The target is a Knr4/Smi1-like domain-containing protein from Pseudomonadota.

Target sequence: MEAAEAELGRTLPKSFVAWLLLNNGRSLGALVVFPVFDARNPRKTWDSIVRHVNEDWRAWRDTLAEAPVDLSGLLPFAEFGTGDYYCFDYRRLGVTGEPVVVRWSHETGETVHVAEDFAAFLAIRDRVAG

Starting minibinder: GRWSPDEEEDRESPRLVLELFIDRLETSRYPIDPRIIADLRAALRAFVEGDDDLARAYVRQAARSLEGAPKDERFHLFVKLRQRRFIRYLQ

Modelled complex:
Amino acid sequence: MEAAEAELGRTLPKSFVAWLLLNNGRSLGALVVFPVFDARNPRKTWDSIVRHVNEDWRAWRDTLAEAPVDLSGLLPFAEFGTGDYYCFDYRRLGVTGEPVVVRWSHETGETVHVAEDFAAFLAIRDRVAG
Amino acid sequence: GRWSPDEEEDRESPRLVLELFIDRLETSRYPIDPRIIADLRAALRAFVEGDDDLARAYVRQAARSLEGAPKDERFHLFVKLRQRRFIRYLQ
């Protein structure tokens, strides 16, 4: 966790870290939650948060560089199979002090509010996955 | 089964993502060569059967065919990133 946070330049939400400690690299069907890379299990953790920030997310930021959308406060942590990202929005903290969860559209560059924090997001995911 | 529950879970996500990708291309507003869809369905079939090398070959074939097709910059990037990610999964 600490190495990934150092490369990202920000701390990960505590509820997300707690979930990753037990579920790092776990597949949730079409919802892909990005792991923290772990050399002991590269097959499950290669598609890490850091890799997305440095590769796919960077490509989106570069493609949309002239758009008025400010992506600087967003950290992508998951994507649904349609190409949109779920992000922590560090510009808005919920009642627990953790960043809220938003969904970023690759088609418009805009976000919509999803949940108060990661724990609430995951609870919504479980309910609709059934 | 041959795989543990963890290994079966690991393969479910890439399969579903590939299925959703095919669906997205089939409903695309941009004309997509039907042979690209056929290649991706062949990749899906190969992946389900456990032939990852063949699945990768079909995705690469489809990816080469798509390089000249998209006219929307965001759609082109979406397609490129989706295919690259699936190929990397199969490495």

All structures and changes in binding described here are computed by a model that scores predicted interfaces, and none is measured.

## Mutant 1

The binder changes E9Q+R74Y have a negative predicted effect against the reference, the best design so far, which here is the starting sequence. E9, in helix 1, forms a salt bridge with target R26. R74, in helix 4, lies against target W60 and L64 and hydrogen-bonds to the E107 backbone. Both charges are removed, and the mutant cannot be placed reliably on the target, so its new contacts are unknown.

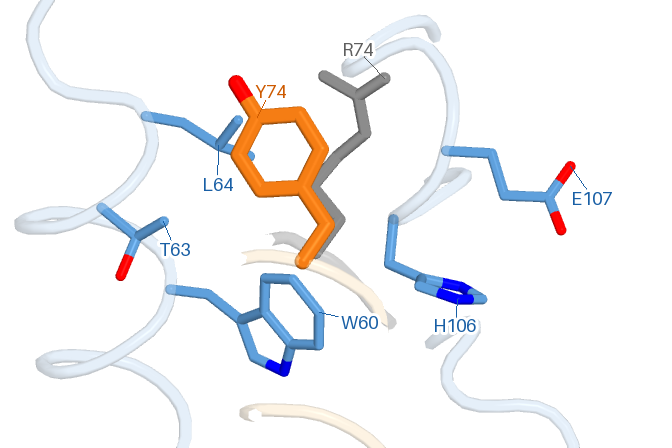
R74Y near target W60, L64 and E107, with the old side chain gray, the new one orange and target residues blue. Dashes in these pictures mark polar contacts in a single prediction; the text follows the consensus of the predictions, so the two can differ.

## Mutant 2

E9P+L77Y is predicted to be very harmful, and no dependable pose emerges. Proline gives up the salt bridge to target R26 and tends to disrupt helices. L77 rests against target A59, W60 and T63, where a tyrosine ring may be too bulky. Either change could be responsible.

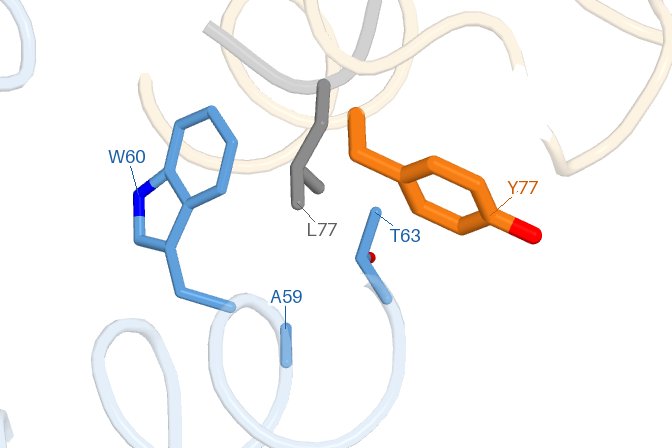
L77Y with target A59, W60 and T63.

## Mutant 3

E9D+L81M is far inferior by the score, although both changes are conservative. Aspartate keeps the charge but has less reach toward target R26. Methionine is longer and more flexible than L81, which sits in helix 4 against target D56 and W60. Fit may matter as much as chemical class, but the pose is too uncertain to tell.

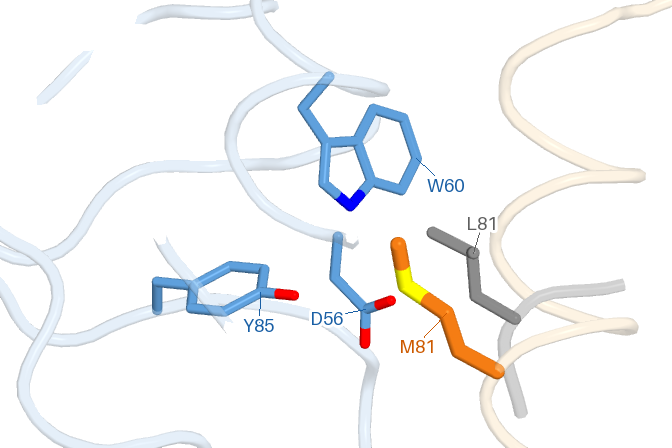
L81M with target D56, W60 and Y85.

## Mutant 4

For F78K+Y89I, both in helix 4, the predicted effect is strongly negative. The F78 ring nestles among target W60, T82, G83 and H106, while Y89 leans on target W46. The model finds no convincing arrangement for the mutant. Burying lysine's charge where a hydrophobic ring fits is plausibly costly, though the loss of the tyrosine may contribute.

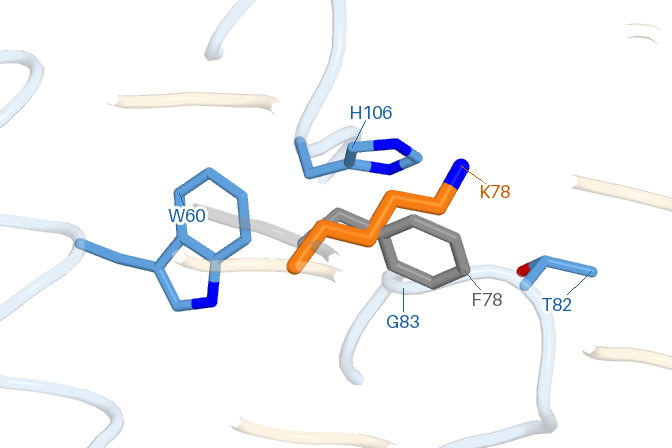
F78K among target W60, T82, G83 and H106.

## Mutant 5

L16E+R74I scores as far inferior and again lacks a trustworthy pose. L16, in helix 1, covers target G29 and A30, which offer no positive charge to a glutamate. Isoleucine at 74 is hydrophobic, but it has neither arginine's reach nor a side-chain donor for the backbone of target E107.

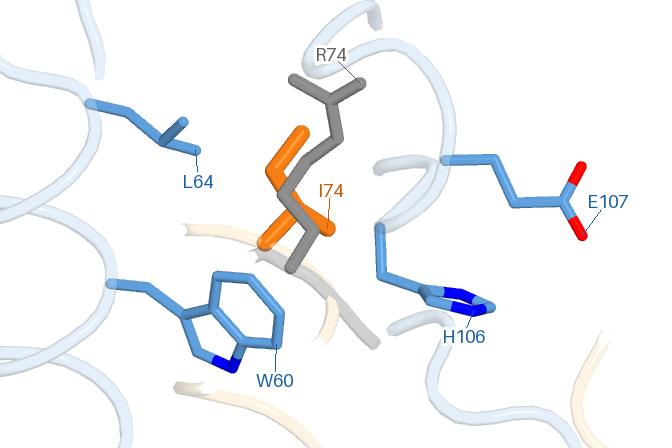
R74I near target W60, L64, H106 and E107.

## Mutant 6

V17N+R24Y, both in helix 1, is predicted to be helpful. V17 only grazes the target, whereas N17 hydrogen-bonds to the backbone of target A30 and G81. R24's salt bridge with target E107 gives way to a tyrosine that lies against H106 and hydrogen-bonds to both H106 and E107.

Exposed loop backbone suits a small amide, and tyrosine combines ring packing with a polar tip. These gains seem to outweigh the lost salt bridge and a lost contact between binder E73 and target T63. Both changes enter the reference.

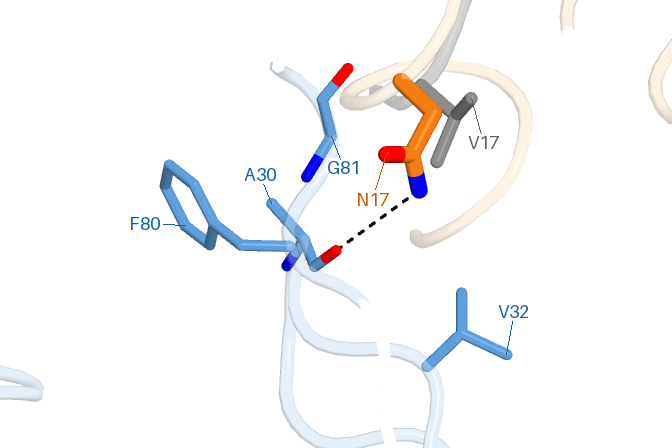
V17N with target A30, V32, F80 and G81.

## Mutant 7

The predicted effect of N17F+R74T is negative. F17 touches target V32 but cannot make asparagine's backbone hydrogen bonds. In the reference, R74 reaches target W60, L64 and the backbone of E107 and T108, and T74 keeps only W60. Both positions trade hydrogen bonds for limited packing, a likely source of the decline.

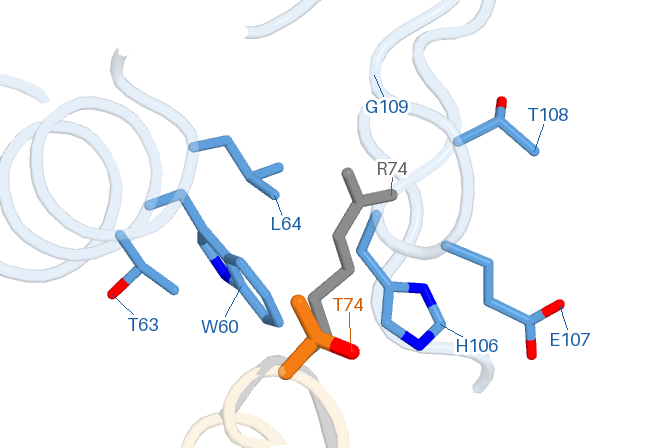
R74T near target W60, L64, E107 and T108.

## Mutant 8

D10E+F78L+R85K is inferior by the score. In helix 1, position 10 moves its salt bridge from target K44 to R43. L78 retains target W60 and H106 but loses T82 and G83. K85, in helix 4, preserves arginine's salt bridges to target D47 and E79, while exchanging contact with H52 for W46. With the charge pairing largely intact, poorer filling at 78 is one possible explanation.

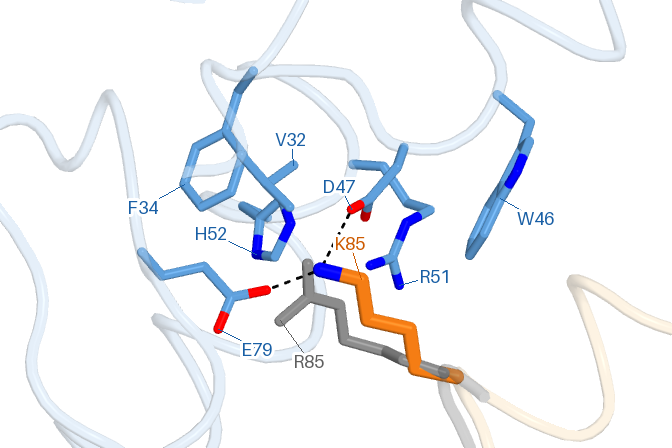
R85K with target W46, D47, H52 and E79.

## Mutant 9

L20F+R74I is predicted to do great harm, leaving the binder without a reliable placement. L20, in helix 1, meets target F80, and a larger ring may crowd that spot. Isoleucine again removes R74's hydrogen bonds. Both mutants carrying R74I fare very badly, which casts suspicion on it without isolating it.

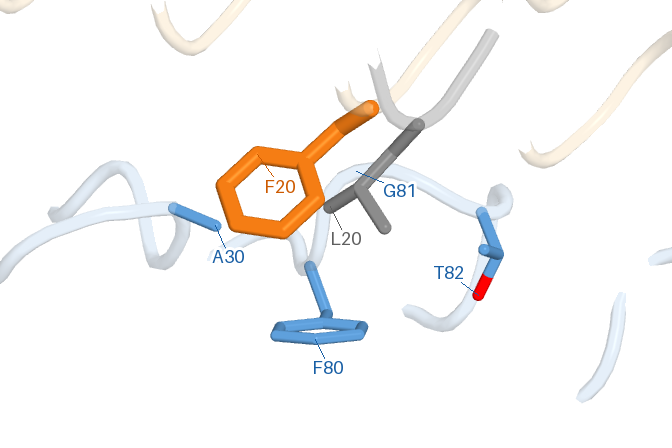
L20F near target A30, F80, G81 and T82, with the mutant laid onto the earlier design's pose.

## Mutant 10

L16K+R85N has a negative predicted effect. K16 still covers target G29 and A30, presumably with its hydrocarbon stem. N85 hydrogen-bonds to target D56 but gives up the salt bridges to D47 and E79. It also escapes the like charge of target R51, yet the result suggests that this acidic pair favors a long, positive side chain.

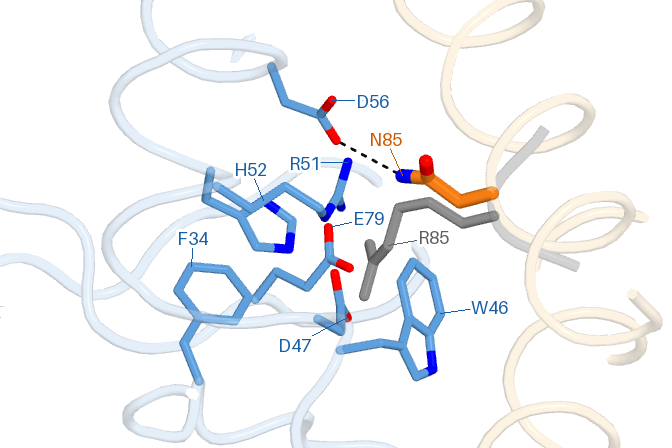
R85N with target D47, R51, D56 and E79.

## Mutant 11

By the score, E9F+L16M+R74N is inferior. F9 rests on target R43 instead of pairing with R26, and binder D10 loses its salt bridge to target K44. M16 keeps leucine's contacts. N74 retains target W60 and bonds to the H106 backbone, but no longer reaches L64, E107 or T108. The lost charge pairs and the shorter reach could both count.

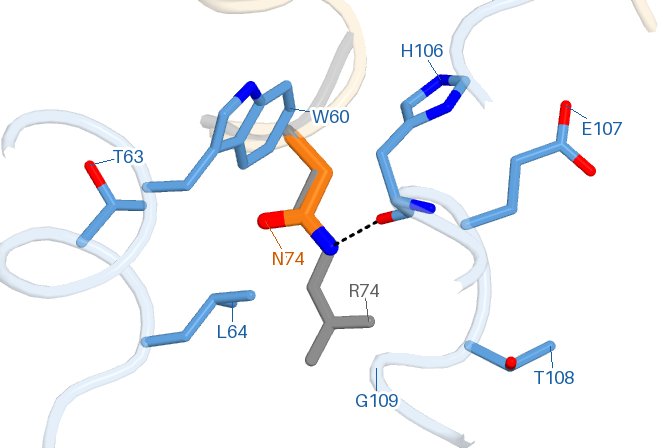
R74N near target W60, L64, H106, E107 and T108.

## Mutant 12

Y24S+L77V has a large negative predicted effect, with no credible pose. Serine keeps a hydroxyl but lacks the ring that rests on target H106 and carries that hydroxyl out toward E107. Valine is shorter than leucine and less comfortable in a helix, so it probably covers target A59 and W60 poorly.

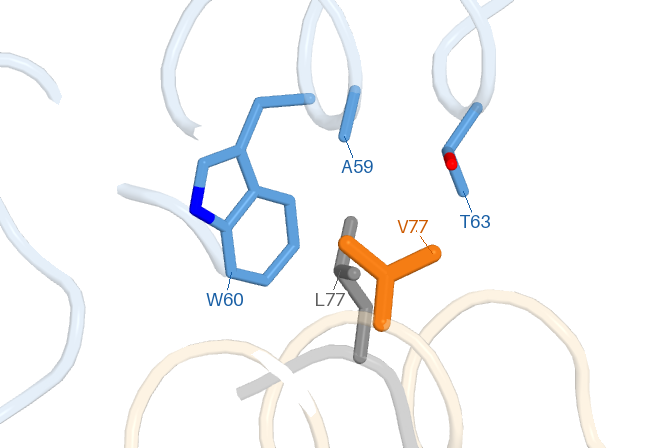
L77V with target A59, W60 and T63.

## Mutant 13

D10E+S13A is predicted to be harmless, scoring about level with the reference, which stays in place. E10 has no lasting replacement for the salt bridge to target K44, and A13 loses serine's hydrogen bond to the target G29 backbone. These polar contacts early in helix 1 appear dispensable, perhaps because water competes for them.

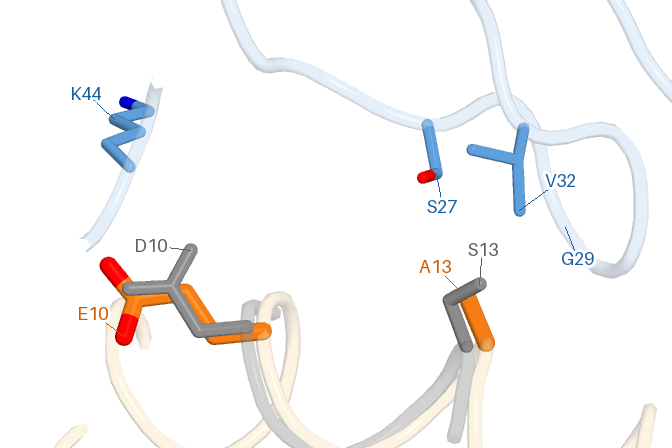
S13A and D10E near target S27, G29, V32 and K44.

## Mutant 14

E67P+R82K is superior by the score, and both changes are carried forward. Position 67 lies in a binder loop and has no stable target contact before or after, though proline may stiffen the loop. K82, in helix 4, keeps arginine's salt bridge to target E79 but drops its hydrogen bond to the G81 backbone.

Nearby, binder N17 exchanges its bond to target G81 for one to E79 and gains contact with V32, while binder L20 reaches target A30. Binder D10 loses its salt bridge. A better seating of helix 1 may explain the gain, but neither change can claim it alone.

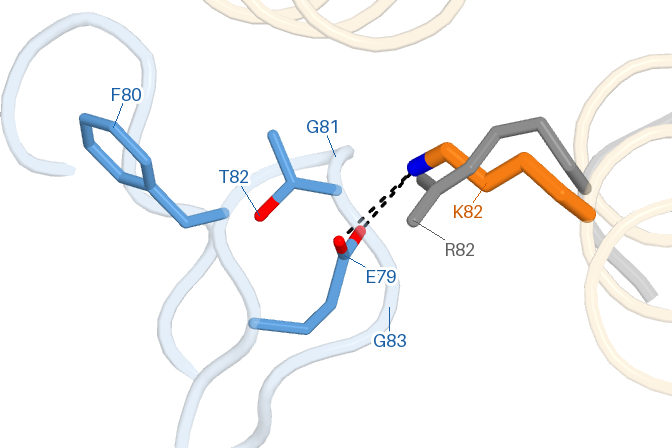
R82K with target E79, F80, G81 and T82.

## Mutant 15

F21Q+K82F is predicted to be very harmful. Position 21, in helix 1, only brushes target G81 with either side chain. F82 cannot pair with target E79, and binder N17 also loses its hold on E79 and V32. Leaving this carboxylate without those partners is a likely cost, which new salt bridges from binder D10 to target R43 and K44 do not offset.

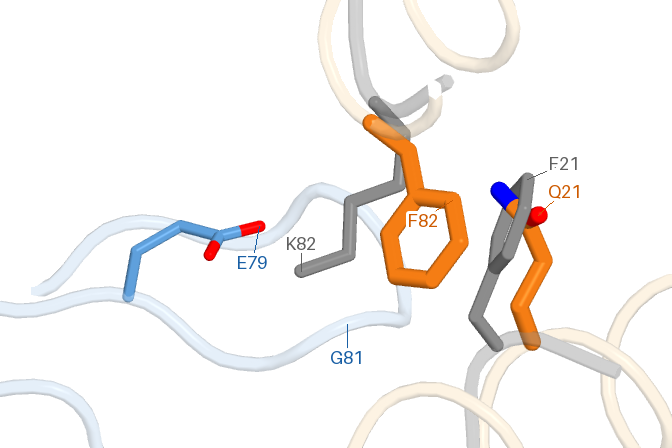
K82F and F21Q near target E79 and G81.

## Mutant 16

The predicted effect of Q61R+F78M is about neutral, and the reference is unchanged. Position 61, in helix 3, makes no persistent target contact. M78 keeps target W60, G83 and H106 and loses only T82, so a flexible hydrophobic chain seems able to stand in for the ring.

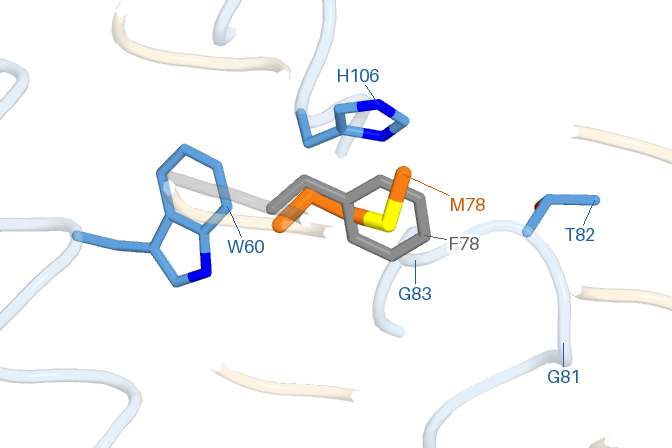
F78M with target W60, T82, G83 and H106.

## Mutant 17

F78M+F86Y is predicted to be harmful. M78 makes the same contacts as in the previous mutant, and position 86, in helix 4, does not engage the target with either ring. The contacts do not explain the drop. The added hydroxyl might disturb the binder's own packing.

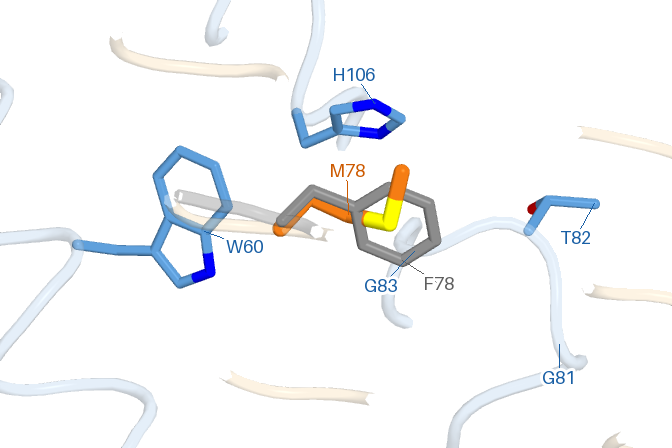
F78M among target W60, G81, G83 and H106.

## Mutant 18

F78M+Q83L+Y89F, all in helix 4, has a positive predicted effect and becomes the reference. M78 again meets target W60, G83 and H106. Position 83 makes no steady contact, and position 89 only skims target W46 with either ring. Binder D10 regains its salt bridge to target K44, but it also does so in the previous two mutants, and binder R88 loses one to target E55.

The contacts therefore leave the gain unexplained. Since F78M accompanies three different outcomes, its companions probably matter, and leucine at 83 may stabilize the helix.

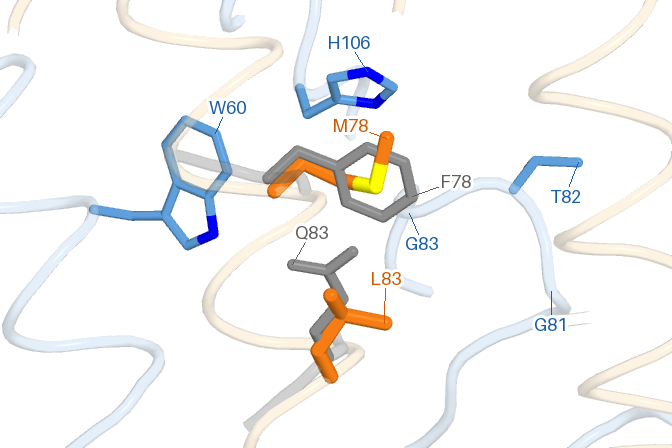
F78M and Q83L, shown with target W60, T82, G83 and H106.

## The final design

Mutant 18 is the best design overall, far superior to the start by the score and with a confidently predicted interface. It carries V17N+R24Y+E67P+F78M+R82K+Q83L+Y89F.

Final sequence: GRWSPDEEEDRESPRLNLELFIDYLETSRYPIDPRIIADLRAALRAFVEGDDDLARAYVRQAARSLPGAPKDERFHLMVKLKLRRFIRFLQ

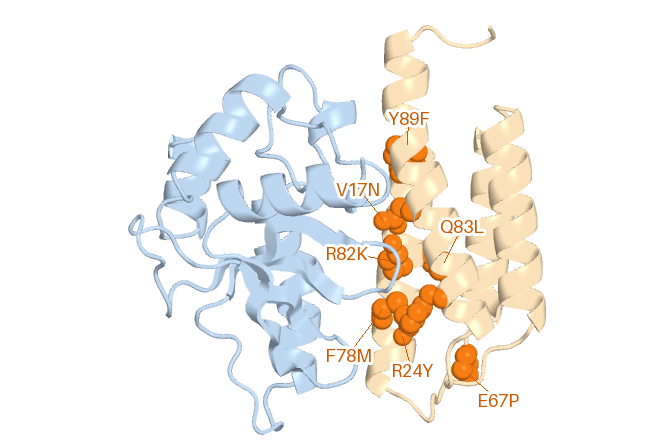
The final complex, with the target pale blue, the binder pale orange and side chains that differ from the start as orange spheres.

## What this target wants

The predictions favor a binder that surrounds target W60 with helix 4: leucines at 77 and 81, phenylalanine or methionine at 78, and arginine at 74, which both packs and reaches the backbone of target E107 and T108. They also favor positive charge at binder 82 and 85, facing target E79 and D47.

On helix 1, the preferred residues are asparagine at 17 for target A30 and E79, leucine at 20 against target A30 and F80, and tyrosine at 24 for target H106 and E107. The polar contacts at binder 10 and 13 look optional, whereas every mutant replacing E9, the partner of target R26, scores lower.

The things to avoid are replacing R74, resizing the leucines around target W60, placing a charge at 78, neutralizing 82 or 85, and removing the hydrogen-bonding groups at 17 or the ring at 24. Every mutant combines changes, so these preferences are inferences from the predictions.